Client: The target is thioredoxin-like protein 4A: MCLRRPHPSFPLPVPTRPGASRHPYLRGKARHPPARMSYMLPHLHNGWQVDQAILSEEDRVVVIRFGHDWDPTCMKMDEVLYSIAEKVKNFAVIYLVDITEVPDFNKMYELYDPCTVMFFFRNKHIMIDLGTGNNNKINWAMEDKQEMIDIIETVYRGARKGRGLVVSPKDYSTKYRY

The starting minibinder is: MRRFSPEEVERLRRAFAERFEREYADYIRKSKRQYVEANGGGFDPEEFAEYVRRLFEFFFNIELNQLRQQ

In silico complex, binder last:
């Protein structure tokens, strides 16, 4: 019975091309080591691919980071997400989305911050109370690996029980406000 | 956060259903093109109809969450 999982329709991420950044003439330091962690995570390249990623998982949390691989806040978040991806693979899958390449969700998710992480389970957006007043997303660079694991695990356990809102194990109200 | 009873959720769902096809027409049209491209030019009407039903439920949940945050 468990061998009938739908085959994911998304290919493995393609290598980064010179034009992938949308700003081939950017000044300053591009292409340094921290940005390479983003390359190591799978990317979704259009709205249909995002929809399919969310639909394809019956028993895992879909974690999506919206932003840009070149953004310093995203670079910090992506280092954490990459470092934990193997540890959480039994209950979560992690994708990256460039909000200029895939603008389809910008208005509805209010993707106006440099870095946004959202959680989905069984075709639903799962809210999490972080104490910040914004239960829809994480919009800062969460630098602690165990805190991110604990958040994803909390989302997983609550969403499996049918909950659309979970409570973060740690309160972020004193550090980060929406 | 606002809480909605099951009856209120169902009323909101019916209201969303009255406007879904109009408000998401461009999204659905774009999604159909991307679906066809991903399937090598093939199109299965029943498979696509099921996908649109899942989009309805997905976008309704997003709007409901937004209302809960107001």
């Amino acid at each position: 019975m468990c061998l009938r999982r739908p085959h994911p329709s998304f290919p493995l991420p393609v290598p980064t091309r010179p034009g992938a950044s949308r700003h081939p003439y950017l000044r300053g330091k591009a292409r340094h080591p921290p940005a390479r962690m983003s390359y190591m995570l799978p990317h979704l390249h259009n709205g249909w691919q995002v929809d399919q990623a969310i639909l394809s998982e019956e028993d895992r949390v879909v974690v999506i980071r919206f932003g840009h691989d070149w953004d310093p806040t995203c670079m910090k978040m992506d280092e954490v997400l990459y470092s934990i991806a193997e540890k959480v693979k039994n209950f979560a899958v992690i994708y990256l989305v460039d909000i200029t390449e895939v603008p389809d969700f910008n208005k509805m998710y209010e993707l106006y911050d440099p870095c946004t992480v959202m959680f989905f389970f069984r075709n639903k957006h799962i809210m999490i109370d972080l104490g910040t007043g914004n239960n829809n997303k994480i919009n800062w660079a969460m630098e602690d690996k165990q805190e991110m694991i604990d958040i994803i695990e909390t989302v997983y356990r609550g969403a499996r029980k049918g909950r659309g809102l979970v409570v973060s194990p740690k309160d972020y109200s004193t550090k980060y406000r929406y | 956060m606002r809480r909605f009873s099951p009856e209120e959720v169902e009323r909101l769902r019916r209201a969303f259903a009255e406007r879904f096809e109009r408000e998401y027409a461009d999204y659905i049209r774009k999604s159909k093109r991307q679906y066809v491209e991903a399937n090598g030019g093939g199109f299965d009407p029943e498979e696509f109809a099921e996908y649109v039903r899942r989009l309805f439920e997905f976008f309704f949940n997003i709007e409901l969450n937004q209302l809960r945050q107001q």

Consultant: All structures and binding outcomes here are computed, not measured.

Client: Which way does binding move with binder Asn61 to Ser?

Consultant: Sharply downward, in the prediction. Asn61, in helix 2, rests against target Lys124 and hydrogen-bonds to the backbone of target His125. Shorter serine may reach them less easily in this setting, but the variant has no reliable bound structure to confirm that.

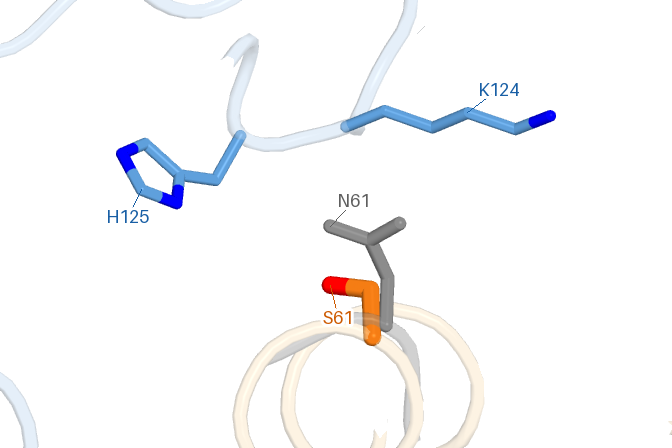
Asn61 to Ser overlaid on the earlier pose, with the old side chain gray, the new one orange, and target Lys124 and His125 blue. Only one of the repeated predictions is pictured each time, with dashes for its possible hydrogen bonds; some don't hold up in repeat predictions, and the text doesn't count them.

Client: Good or bad for binding: Gln34 to Glu with Ala38 to Ile?

Consultant: Very bad, as modelled. Both original helix 1 residues touch target Trp48, and Gln34 also hydrogen-bonds to its backbone and meets target Asn46. Glutamate lacks glutamine's side-chain hydrogen-bond donor, and isoleucine could crowd the ring, but the variant's placement is uncertain and neither effect is isolated.

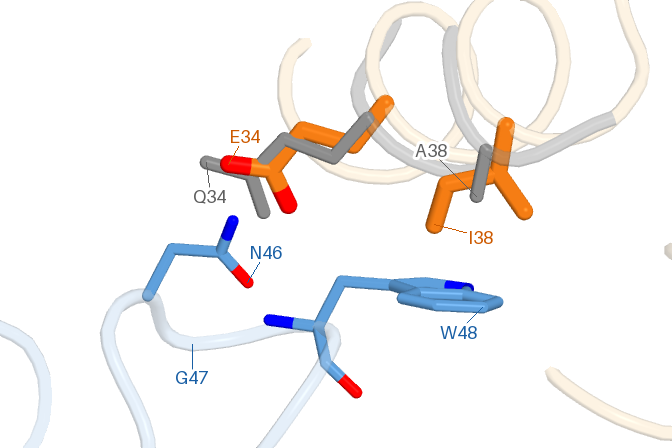
Gln34 to Glu and Ala38 to Ile on the earlier pose, beside target Asn46, Gly47 and Trp48.

Client: Does combining Leu55 to Glu, Glu57 to Lys and Gln66 to Phe outperform the starting design?

Consultant: No, it is predicted to underperform badly, with no dependable binding arrangement. In helix 2, binder Leu55 lies against target Asp51, Glu57 grazes target Asn123, and Gln66 hydrogen-bonds to the backbone of target Met108. Glutamate might repel Asp51, and a phenylalanine side chain cannot make that bond.

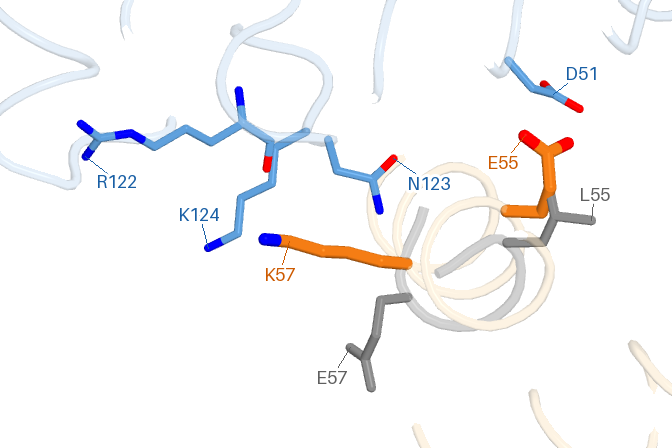
Leu55 to Glu and Glu57 to Lys on the earlier pose, near target Asp51, Arg122, Asn123 and Lys124.

Client: Does Arg54 to Gln make this a weaker binder?

Consultant: Yes, predicted binding is much weaker. Arg54, in helix 2, leans on target Leu55, while its backbone hydrogen-bonds to target Asn123. Glutamine keeps that backbone, so arginine's length or charge probably matters, though no trustworthy complex emerges to show how.

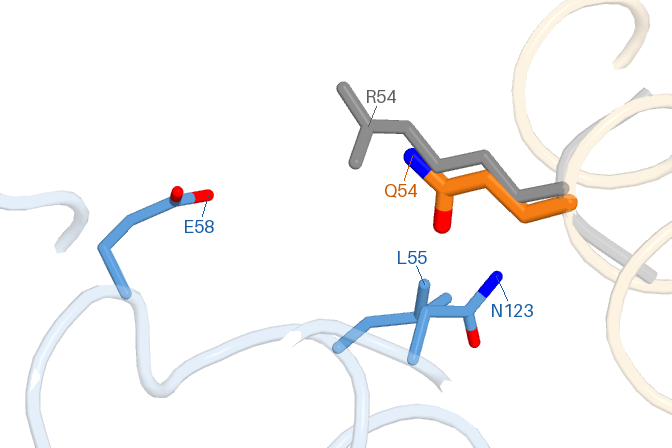
Arg54 to Gln on the earlier pose, with target Leu55, Glu58 and Asn123.

Client: Is binding preserved with Gln34 to Lys?

Consultant: No, computed binding is greatly reduced, and the binder's position is unresolved. Lysine replaces the neutral amide that meets target Asn46 and Trp48 with a positive charge. Together with the glutamate design, this suggests the site prefers the amide. The starting sequence remains the best design so far.

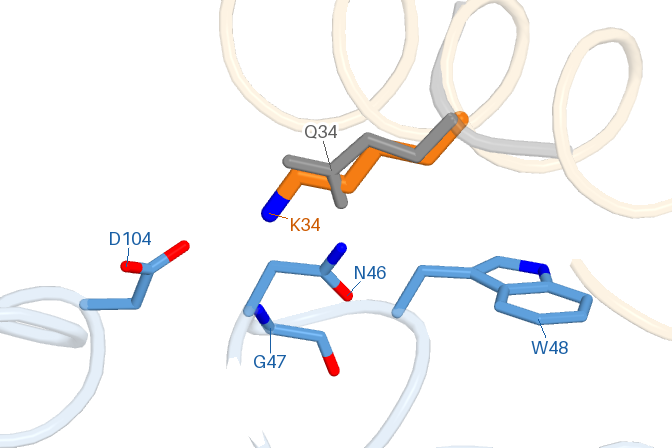
Gln34 to Lys on the earlier pose, among target Asn46, Gly47, Trp48 and Asp104.

Client: In which direction do Ile28 to Phe, Phe59 to Arg and Asn61 to Ser take binding?

Consultant: Upward: predicted binding improves, and all three carry forward. In helix 2, Arg59 keeps phenylalanine's contact with target Met108 and adds a salt bridge to target Asp51. Position 28, in helix 1, has no consistent target contact before or after, and Ser61 only brushes the target, without asparagine's hydrogen bond. The salt bridge is a plausible cause, but is not isolated. Notably, a substitution that hurts alone can belong to a better combination.

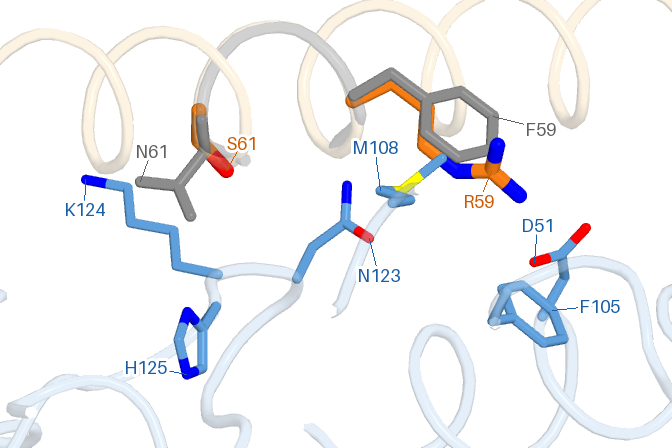
Phe59 to Arg and Asn61 to Ser, with target Asp51, Met108, Lys124 and His125.

Client: Are Ala38 to Glu, Tyr51 to Leu and Gln69 to Met together good or bad?

Consultant: Bad, by a wide predicted margin. Tyr51, in helix 2, sits against target Trp48, Asp51 and Leu55 and hydrogen-bonds to Asp51; leucine has neither its ring nor its hydroxyl. Ala38's contact with target Trp48 and Gln69's hydrogen bond to target Asn136 may also suffer. The variant cannot be placed reliably.

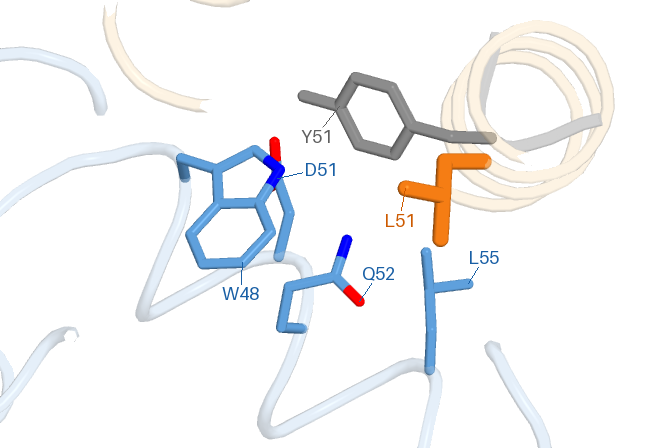
Tyr51 to Leu on the earlier pose, facing target Trp48, Asp51, Gln52 and Leu55.

Client: Is it fair to say that Ala38 to Ser, Arg54 to Gln and Arg59 to Tyr beat the best design so far?

Consultant: No, that design falls far short in the predictions, with no clear docking. It removes two salt bridges, from Arg54 to target Glu58 and from Arg59 to target Asp51, and puts a polar group by target Trp48. Losing positive charge opposite those acids is a reasonable explanation.

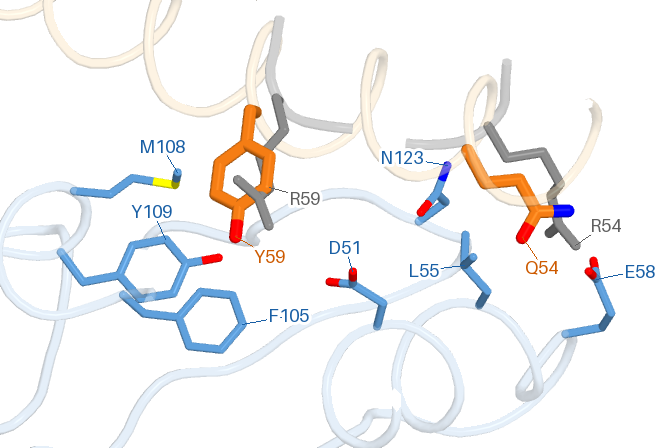
Arg59 to Tyr and Arg54 to Gln on the earlier pose, with target Asp51, Leu55, Glu58 and Met108.

Client: Does Phe58 to Leu weaken the binder?

Consultant: No, it is predicted to bind more strongly, and Leu58 stays. This helix 2 residue keeps phenylalanine's contacts with target Ile54, Phe120, Asn123 and Lys124, and adds a backbone-to-backbone hydrogen bond with Asn123. Binder Arg59 gains a hydrogen bond to target Tyr109, although Arg54 loses its bond to Asn123. The smaller hydrophobic side chain may let the helix seat better.

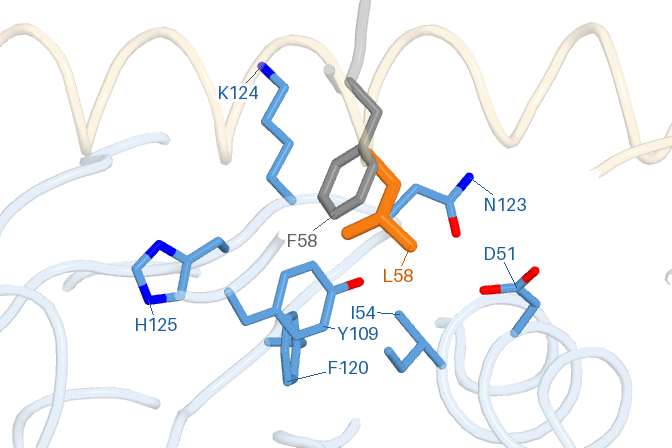
Phe58 to Leu among target Ile54, Tyr109, Phe120, Asn123 and Lys124.

Client: Does binding hold up under Tyr27 to Met, Ser61 to Pro and Gln66 to Tyr?

Consultant: No, modelled binding drops steeply. In helix 1, Met27 gives up tyrosine's hydrogen bond to target Asp51 and its contacts with target Asp104 and Phe105. Ser61 by now hydrogen-bonds to the backbone of target His125; proline loses that and may distort the helix. Tyr66 trades a bond to the target backbone at Met108 for one at Tyr109, apparently without compensating.

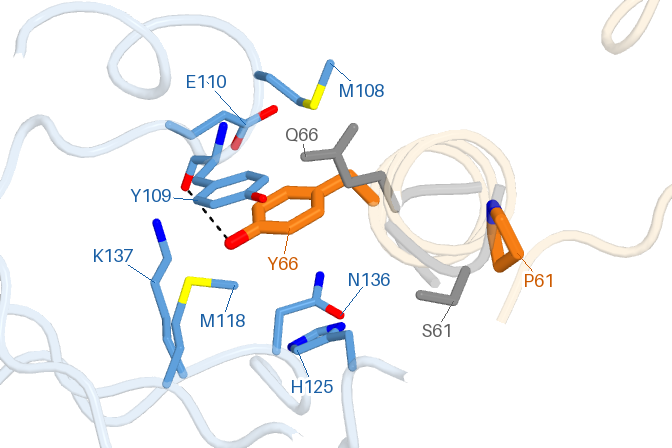
Gln66 to Tyr and Ser61 to Pro, with target Met108, Tyr109, Glu110, His125 and Asn136.

Client: Which way does binding go with Leu55 to Val and Leu58 to Ile?

Consultant: Upward in the prediction, so both are kept. Val55 still touches target Asp51. Ile58 retains target Ile54, Phe120 and the backbone bond to Asn123, while exchanging target Lys124 for target Leu55. Binder Tyr27 gains a hydrogen bond to the backbone of target Gly47. These beta-branched side chains may fit the surface more closely, though neither can be credited alone.

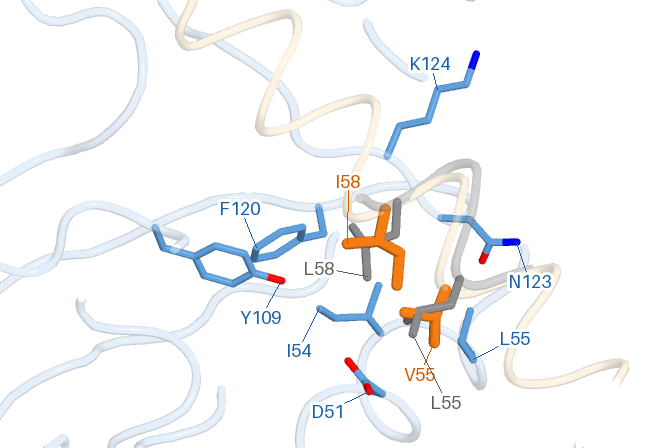
Leu58 to Ile and Leu55 to Val against target Asp51, Ile54, Leu55, Phe120 and Asn123.

Client: Good or bad: Ala38 to Met, Arg59 to Asn and Arg68 to Glu?

Consultant: Very bad for expected binding, leaving no convincing complex. Short, neutral asparagine cannot reproduce Arg59's salt bridge to target Asp51 and may not reach target Tyr109. Methionine adds bulk by target Trp48, and glutamate reverses the charge where Arg68 meets target Met127. Any of these could contribute.

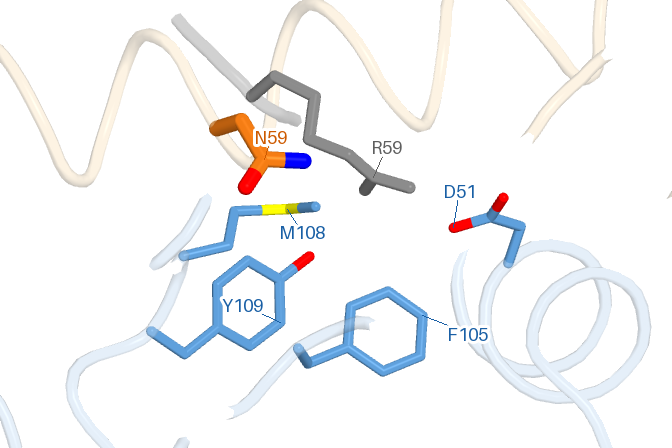
Arg59 to Asn on the earlier pose, near target Asp51, Phe105, Met108 and Tyr109.

Client: Does Val55 to Ile with Ser61 to Ala outperform the best design so far?

Consultant: No, its predicted binding is far worse. Ile55 adds target Leu55 to its Asp51 contact, but binder Ile58 loses that same leucine and its backbone bond to target Asn123. Ala61 lets go of target Lys124 and His125. Extra bulk may displace the helix, or the missing hydroxyl may loosen it.

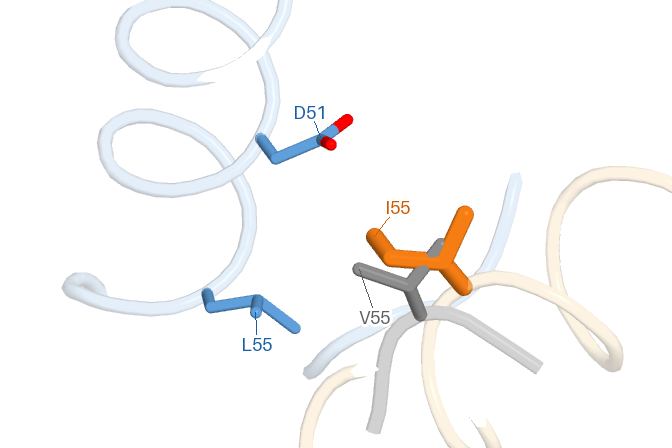
Val55 to Ile beside target Asp51 and Leu55.

Client: Is the binder weaker with Ile62 to Val?

Consultant: No, computed binding is about the same. Both side chains reach from helix 2 to target Tyr109 and His125, so the extra carbon seems dispensable. The best design so far keeps Ile62.

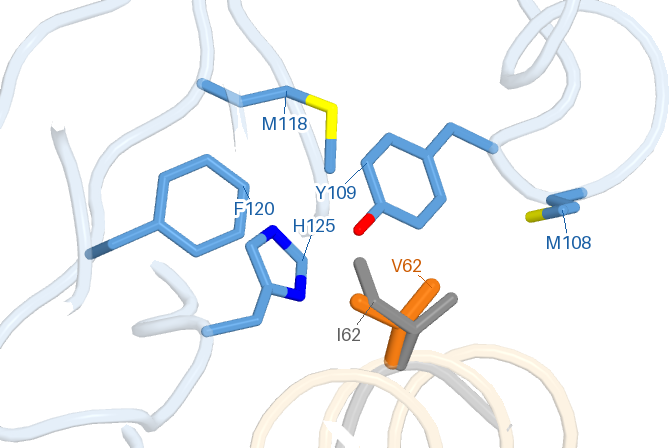
Ile62 to Val, with target Tyr109, Phe120 and His125.

Client: Is binding preserved with Ser31 to Trp, Val55 to Tyr and Gln69 to Thr?

Consultant: No, it is predicted to fall heavily. Ser31, in helix 1, meets target Trp48, and Val55 meets target Asp51; large rings may not fit either spot. Shorter threonine may miss Gln69's hydrogen bonds to target Asn135 and the backbone of target Gly133. Without a credible bound structure, these remain inferences.

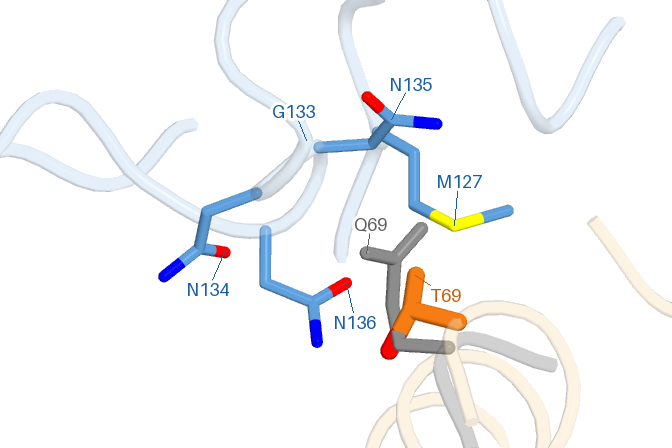
Gln69 to Thr on the earlier pose, near target Met127, Gly133 and Asn135.

Client: Which design is best overall?

Consultant: The one carrying Ile28 to Phe, Leu55 to Val, Phe58 to Ile, Phe59 to Arg and Asn61 to Ser. It is predicted to bind far better than the start, with a confidently modelled interface.

Its sequence is: MRRFSPEEVERLRRAFAERFEREYADYFRKSKRQYVEANGGGFDPEEFAEYVRRVFEIRFSIELNQLRQQ

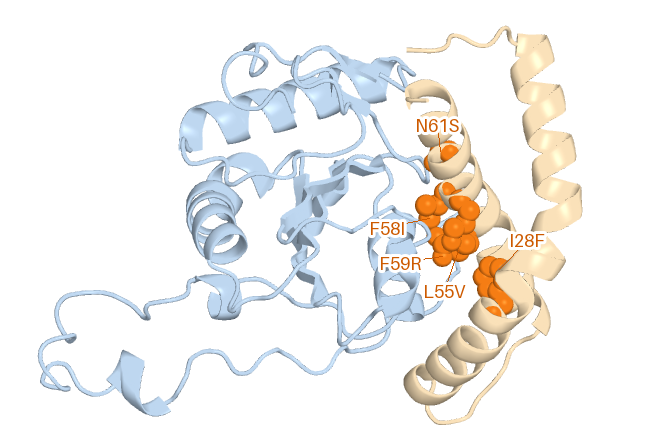
The whole final complex, with the target pale blue, the binder pale orange, and side chains that differ from the start as orange spheres.

Client: What does this target want from a binder?

Consultant: The predictions favor surrounding target Asp51 with hydrogen bonds from binder Tyr27 and Tyr51 and a salt bridge from Arg59, while keeping binder Arg54 beside target Leu55. Around target Trp48, they favor neutral Gln34 and small residues at binder positions 31 and 38.

Along helix 2, they favor compact hydrophobic side chains: valine at 55, isoleucine at 58 against target Ile54, Leu55 and Phe120, and isoleucine or valine at 62. The binder's polar Ser61, Asn65, Gln66 and Gln69 hydrogen-bond to the backbone of target loops, though serine's suitability depends on the accompanying substitutions.

They disfavor charge at binder position 34, acid or bulk at 55, proline at 61, and loss of those tyrosines or arginines. Much of this rests on combined substitutions, so the firmest single-position lessons are glutamine over lysine at 34, arginine over glutamine at 54, and leucine over phenylalanine at 58.